User: The target is a DUF1934 domain-containing protein from Bacillota.

Target sequence: MLMISGDSMKKHIVVKQKHLYTGERNLMFEGKAFFSNTDGCIRLSYTEGHSDTQVSVEAGEDELRITRDGEIITRLSFRHQLETTGSLLSEFGTIDIGVFTHKYIKKENIIAIEYDILSGGEVTDGYRILWIIKEEQA

Starting minibinder: MTKREELEEMKRRLMLAAFELTFSPDYKELKPIYKAIATFGVILLQLDEIPEEEYDAVIAAGEAFLAAWRASR

Here is the predicted structure of the unmutated complex.
Amino acid sequence: MLMISGDSMKKHIVVKQKHLYTGERNLMFEGKAFFSNTDGCIRLSYTEGHSDTQVSVEAGEDELRITRDGEIITRLSFRHQLETTGSLLSEFGTIDIGVFTHKYIKKENIIAIEYDILSGGEVTDGYRILWIIKEEQA
Amino acid sequence: MTKREELEEMKRRLMLAAFELTFSPDYKELKPIYKAIATFGVILLQLDEIPEEEYDAVIAAGEAFLAAWRASR
């Protein structure tokens, strides 16, 4: 795969997760990620080492999309104060889940979502995910 | 709700448990748990091959597994 110089690069990022209802905090990733910021969309790509999961994030003005490609293929989207439908695909089937986004914040060096997972109309879990994007020193 | 419908709902619950597990930073240490979930889920894909006399036992095993999973969260 050819990479186009100038619009894509690697940046150091930190990805943190907090479970909203238990308070458990986890470091999901820290290291170099592919990064681009074009047409108002930040794109990140990295591998979570704990699970060998390939993560792709597309953070637009009004919607954040995540694809996680691992044991389960996960496609989620997040829209500030809206419910969206996500999908989970595994070797034993595919299901849809509900995702209600409480907050979507996008700034130059920080992306955050706070959301609930819904199944059967009921909240089953909730998370906050924070992406911290660090500038490389010259 | 029929016994088949109960088995289908069991598959959905197993998928949600597997999904939650993939967010764990300790996933490599928890991978045997994912494998157990996936193995049971694959068995449930073949519902027509499960003898009807075994449906209650299969449902009970799935419920016990999911209860143990919830307790370990």
């Amino acid at each position: 795969m050819l990479m186009i110089s100038g619009d894509s690069m690697k940046k150091h990022i930190v990805v943190k997760q907090k479970h909203l209802y238990t308070g458990e905090r986890n470091l999901m990733f820290e290291g170099k990620a592919f990064f681009s910021n074009t047409d108002g969309c930040i794109r990140l790509s990295y591998t979570e080492g704990h699970s060998d999961t390939q993560v792709s994030v597309e953070a637009g003005e009004d919607e954040l999309r995540i694809t996680r490609d691992g044991e389960i293929i996960t496609r989620l989207s997040f829209r500030h104060q809206l419910e969206t439908t996500g999908s989970l695909l595994s070797e034993f089937g595919t299901i849809d889940i509900g995702v209600f986004t409480h907050k979507y914040i996008k700034k130059e060096n920080i992306i955050a979502i706070e959301y609930d997972i819904l199944s059967g109309g009921e909240v089953t879990d909730g998370y906050r995910i924070l992406w911290i994007i660090k500038e490389e020193q010259a | 709700m029929t016994k088949r419908e109960e088995l289908e709902e069991m598959k959905r619950r197993l998928m949600l448990a597997a999904f939650e597990l993939t967010f764990s930073p300790d996933y490599k240490e928890l991978k045997p748990i994912y494998k157990a979930i996936a193995t049971f889920g694959v068995i449930l894909l073949q519902l027509d091959e499960i003898p009807e006399e075994e449906y209650d036992a299969v449902i009970a095993a799935g419920e016990a597994f999911l209860a143990a999973w919830r307790a370990s969260r």

All structures and effects on binding here are computed, not measured, and reflect how a structure prediction model judges the interface.

The first round swaps binder A18->L, in helix 1, where alanine only grazes target I72 and F92. What happens?

Advisor: The swap is computed to be favorable, giving the current lead. Leucine rests against both residues, probably filling hydrophobic space that alanine leaves open.

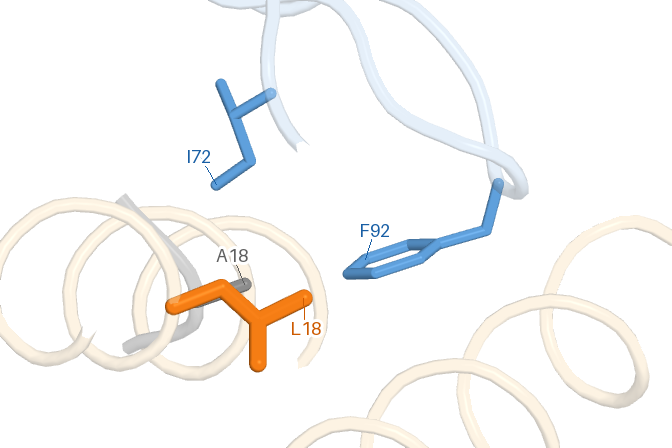
Binder A18->L with target I72 and F92; the old side chain is gray, the new one orange and target residues blue. Throughout, dashed lines are the polar contacts of just the one model drawn; the text follows the consensus of the predictions, so the two can differ.

User: Next is R12->G + F23->R + K31->M. R12 touches target I95, F23 lies against target Q17, M28, R68 and Y127, and K31 forms a salt bridge with target E71.

Advisor: This set is computed to be strongly unfavorable, and no reliable pose emerges. Lost aromatic packing, a lost salt bridge or a helix loosened by glycine could each contribute.

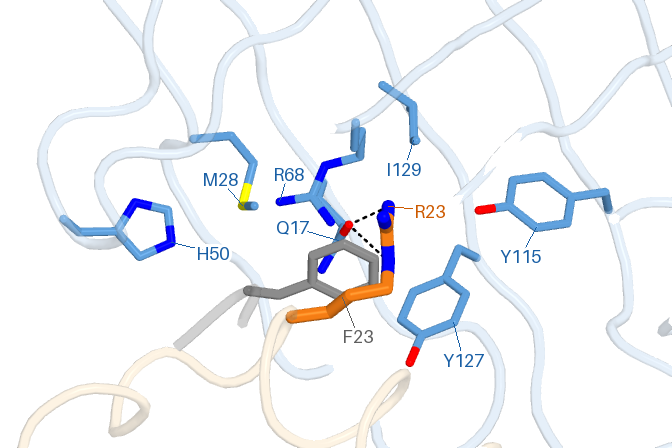
Binder F23->R with target residues including M28, R68 and Y127.

User: What about F23->H + S24->R + K35->A? F23 has those same contacts, loop residue S24 grazes target H50, and K35 in helix 2 grazes target E71 and E91.

Advisor: Together they are computed to be unfavorable. H23 keeps target M28 and hydrogen-bonds to R68 but loses Q17 and Y127. Binder R24 makes a backbone hydrogen bond to target H50, while A35 has no lasting contact. Reduced packing may outweigh the new bonds, though no swap is isolated.

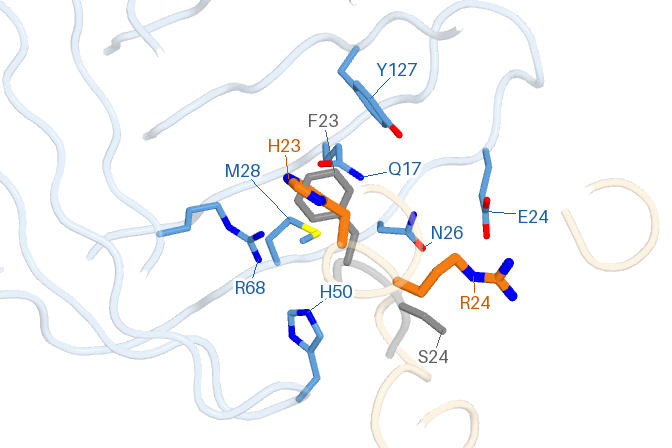
Binder F23->H + S24->R with target residues including M28, H50 and R68.

User: And F19->Y? This helix 1 ring sits against target T74, L88 and I117.

Advisor: It is computed to be neutral, so the current lead stays. Tyrosine adds target L76 and Y127 and a hydrogen bond to Y115. The cost of burying a hydroxyl may offset those gains.

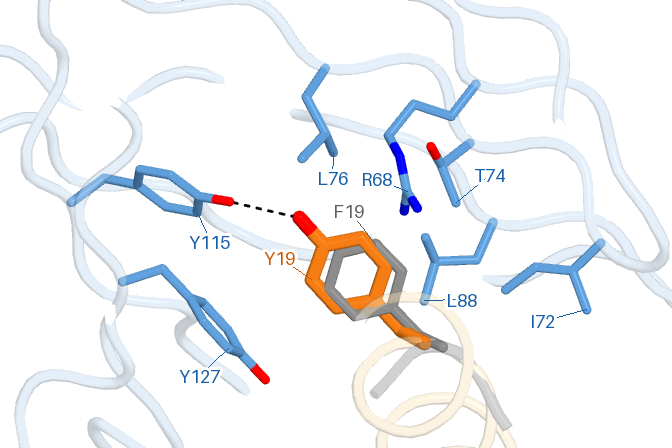
Binder F19->Y with target residues including T74, L88 and Y115.

User: How does E20->D fare? Binder E20 lies near the like charges of target E24 and D125.

Advisor: Essentially no change is computed, and the swap is not kept. Aspartate hydrogen-bonds to target Y127 but remains near D125, so some repulsion probably persists.

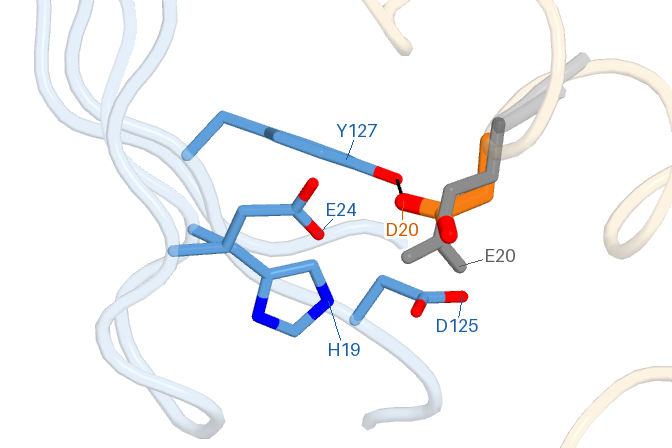
Binder E20->D with target H19, E24, D125 and Y127.

User: In helix 2, Y27 leans on target H50 and S51. What does Y27->F do?

Advisor: Removing the hydroxyl is computed to be unfavorable. The ring now meets target S51 and E71, and binder L14, F23 and V42 lose contacts with target F92, Y127 and E91, respectively. Those wider losses may explain the result.

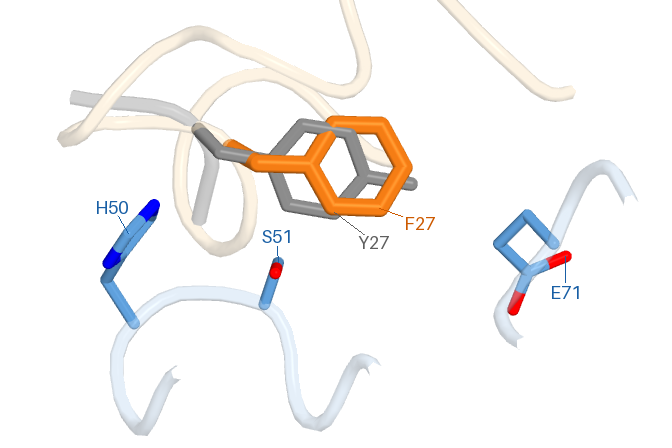
Binder Y27->F with target H50, S51 and E71.

User: What about R12->Q, where arginine touches target I95?

Advisor: This is computed to be neutral and is not carried forward. Glutamine keeps target I95 and hydrogen-bonds to S119, suggesting that the positive charge is dispensable.

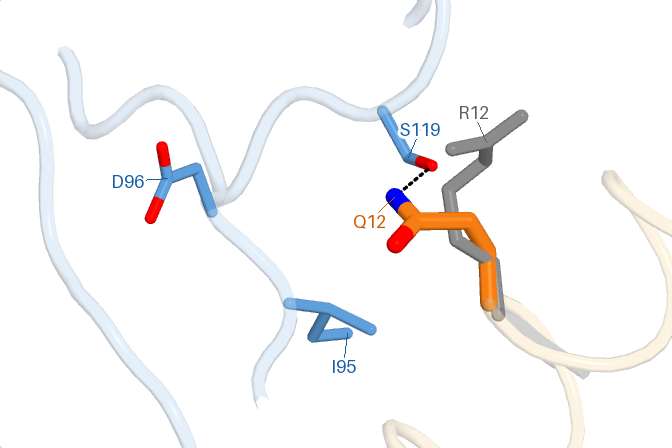
Binder R12->Q with target I95, D96 and S119.

User: And Y27->N, replacing the ring that meets target H50 and S51?

Advisor: That swap is computed to be strongly unfavorable, and the binder cannot be placed with confidence. Small, polar asparagine probably cannot replace the ring's broad packing surface.

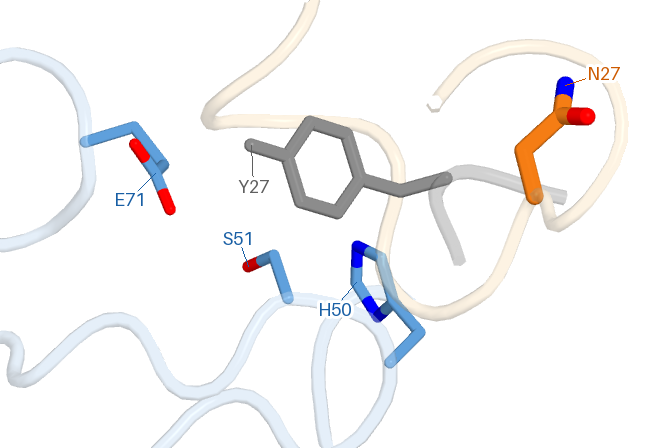
Binder Y27->N laid onto the earlier design's pose, with target H50, S51 and E71.

User: This round combines K11->R + F19->Y + Y27->F. K11 grazes target F92, F19 contacts target T74, L88 and I117, and Y27 contacts target H50 and S51.

Advisor: The combination is computed to be favorable, and all three swaps join L18 in the current lead. R11 lies against target F92 and hydrogen-bonds to its backbone. Y19 bonds to target Y115 amid T74, L76, L88 and Y127, while F27 meets target S51 and E71.

Alone, F19->Y is neutral and Y27->F unfavorable. Arginine's backbone bond may tip the balance, but without a separate test the gain belongs to the set.

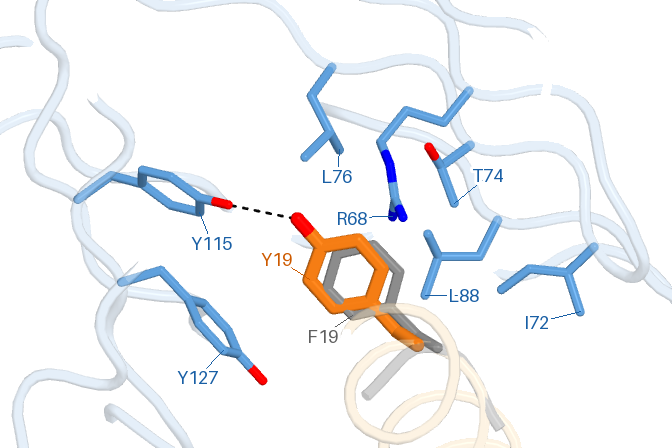
Binder F19->Y with target residues including L76, Y115 and Y127.

User: What if E20->H removes the negative charge beside target E24 and D125?

Advisor: Histidine is computed to be unfavorable. It touches target H19 and hydrogen-bonds to E24 and Y127, but binder K28 loses target G49 and H50, and binder Y34 loses its bond to target E91. The local gain seems to cost helix 2 more.

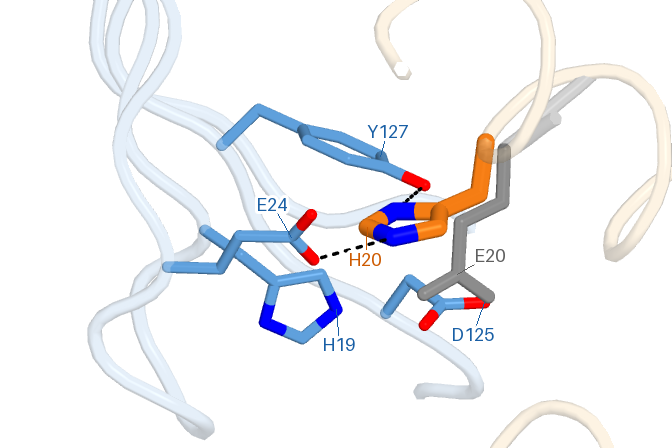
Binder E20->H with target H19, E24, D125 and Y127.

User: Next is T22->R. Threonine touches target I72, makes backbone hydrogen bonds with target H50 and R68, and also bonds to R68 through its side chain.

Advisor: The result is computed to be strongly unfavorable, with no dependable pose. A long, positive side chain probably crowds this site and repels target R68.

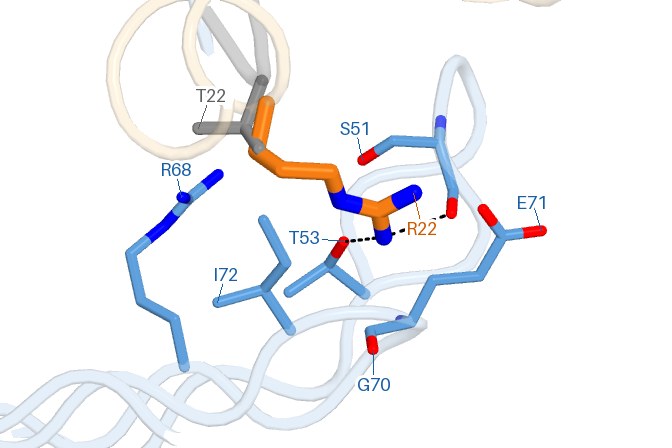
Binder T22->R with target residues including R68, E71 and I72.

User: How about Y19->R + E20->Q + A38->V? Y19 packs around target L88 and bonds to Y115, E20 neighbors target E24 and D125, and A38 touches target E91 and F92.

Advisor: These are computed to be strongly unfavorable, leaving the pose uncertain. Burying charge at binder position 19 is a plausible cause, though valine crowding or the glutamine could also matter.

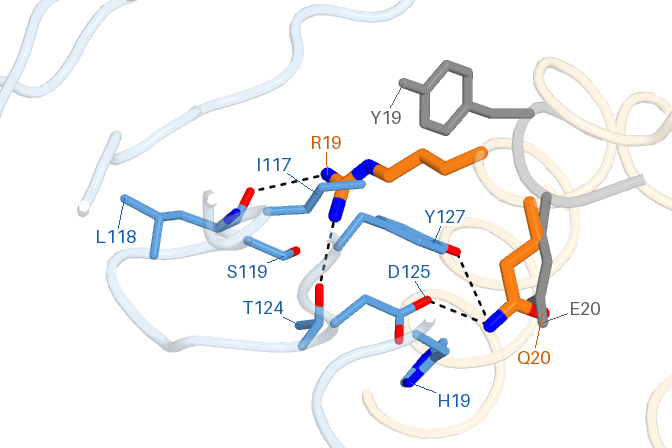
Binder Y19->R + E20->Q with target residues including I117, D125 and Y127.

User: What does E20->D do in the current lead? E20 still neighbors target E24 and D125.

Advisor: Here it is computed to be favorable and is kept. D20 again bonds to target Y127 and stays near D125. Elsewhere, binder M15 gains target G93 and T94, and F23 gains target I129, while some packing on target S90 and F92 goes. Since this swap is neutral in the earlier lead, its benefit appears to depend on the swaps adopted since.

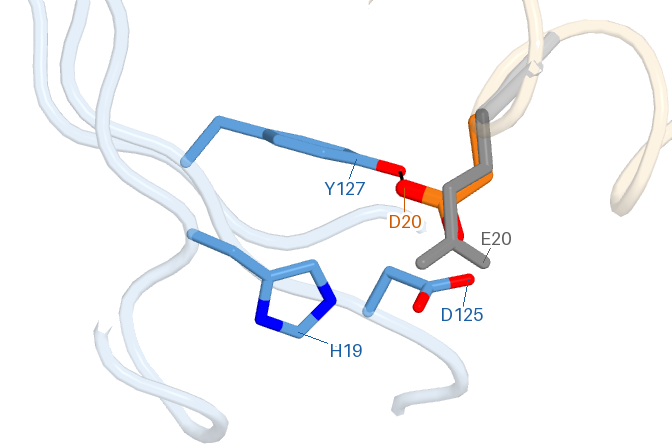
Binder E20->D with target H19, D125 and Y127.

User: And A68->E, in helix 3, where alanine has no lasting target contact?

Advisor: It is computed to be strongly unfavorable. Glutamate makes no lasting contact either, and the reshuffled contacts elsewhere do not readily explain so large an effect. It may disturb the binder's own fold.

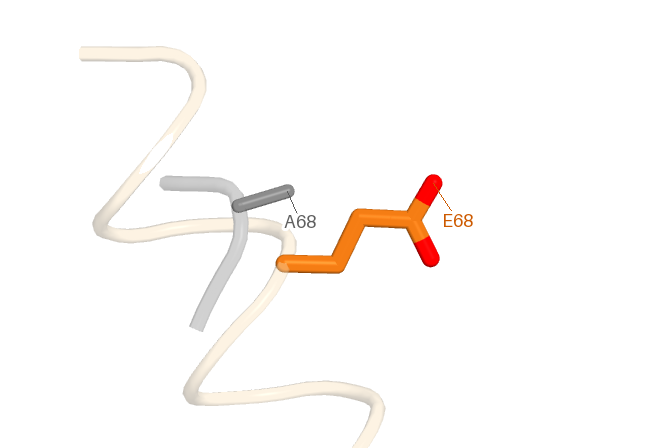
Binder A68->E, with no target residue close enough to draw.

User: Next comes F23->V + K35->E + A38->D. F23 contacts target Q17, N26, M28, R68, Y127 and I129. K35 forms salt bridges with target E71 and E91, and both K35 and A38 touch target F92.

Advisor: The trio is computed to be strongly unfavorable, and the pose shifts. V23 keeps only target M28, Y127 and a backbone bond to Q17. E35 loses its contacts, and D38 scarcely reaches target F92. Losing the ring and placing acids near target glutamates may both hurt.

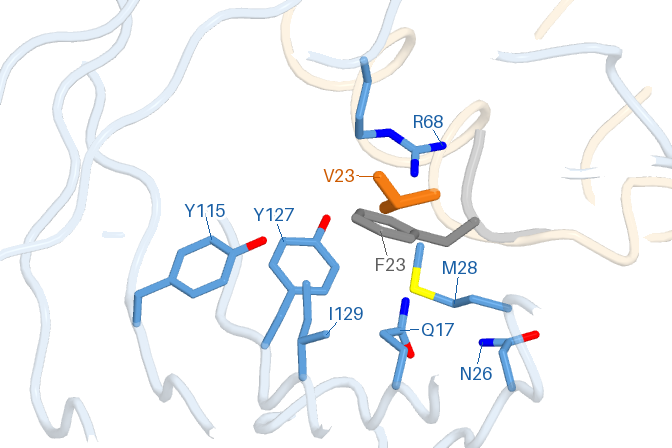
Binder F23->V with target residues including Q17, M28 and Y127.

User: What about I37->V, in helix 2? Isoleucine has no consistent target contact.

Advisor: Trimming it is computed to be unfavorable. Valine also stays off the target, while binder M15 trades target L89, G93 and T94 for S90 and F92. Altered packing within the binder may be responsible.

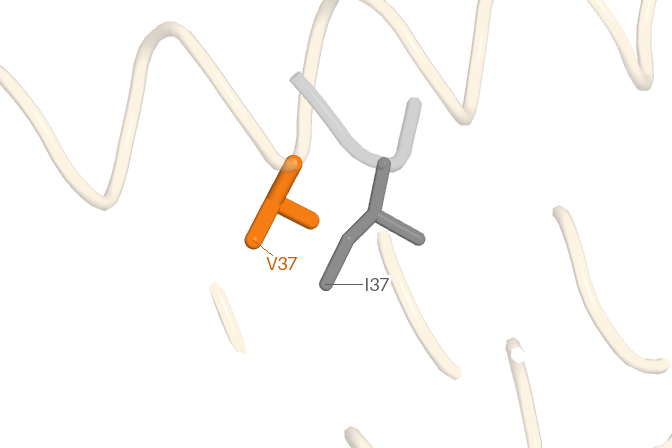
Binder I37->V, with no target residue close enough to draw.

User: Which design comes out best overall?

Advisor: The current lead, carrying K11->R + A18->L + F19->Y + E20->D + Y27->F, is computed to be far more favorable than the start, with a confidently predicted interface.

Final sequence: MTKREELEEMRRRLMLALYDLTFSPDFKELKPIYKAIATFGVILLQLDEIPEEEYDAVIAAGEAFLAAWRASR

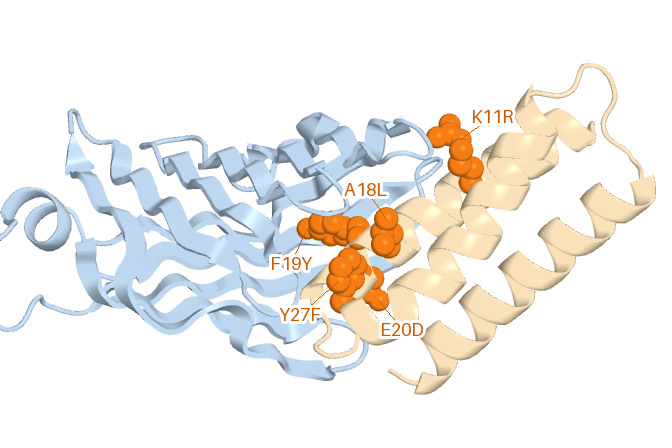
The final complex, with the target pale blue, the binder pale orange and side chains that differ from the start as orange spheres.

User: What does this target want from a binder?

Advisor: The predictions favor a hydrophobic face on helix 1: M15 against target L88 and I95, leucine at 18 against target I72, an aromatic ring at 19 by target T74 and L88, and phenylalanine at 23 by target M28 and Y127. Polar contacts surround it, with R11 bonding to the backbone of target F92, a short aspartate at 20 to target Y127, and a compact threonine at 22 to target R68.

On helix 2, they favor a ring at 27 against target S51. The best design also keeps a small A38 by target F92, and lysines at 28, 31 and 35 facing target D52, E71 and E91.

They disfavor arginine at 22, asparagine at 27, histidine at 20, and combinations that put charge at 19, replace F23 or add acids near target E71 and E91. Binder I37 and A68 are best left alone, even though neither steadily touches the target.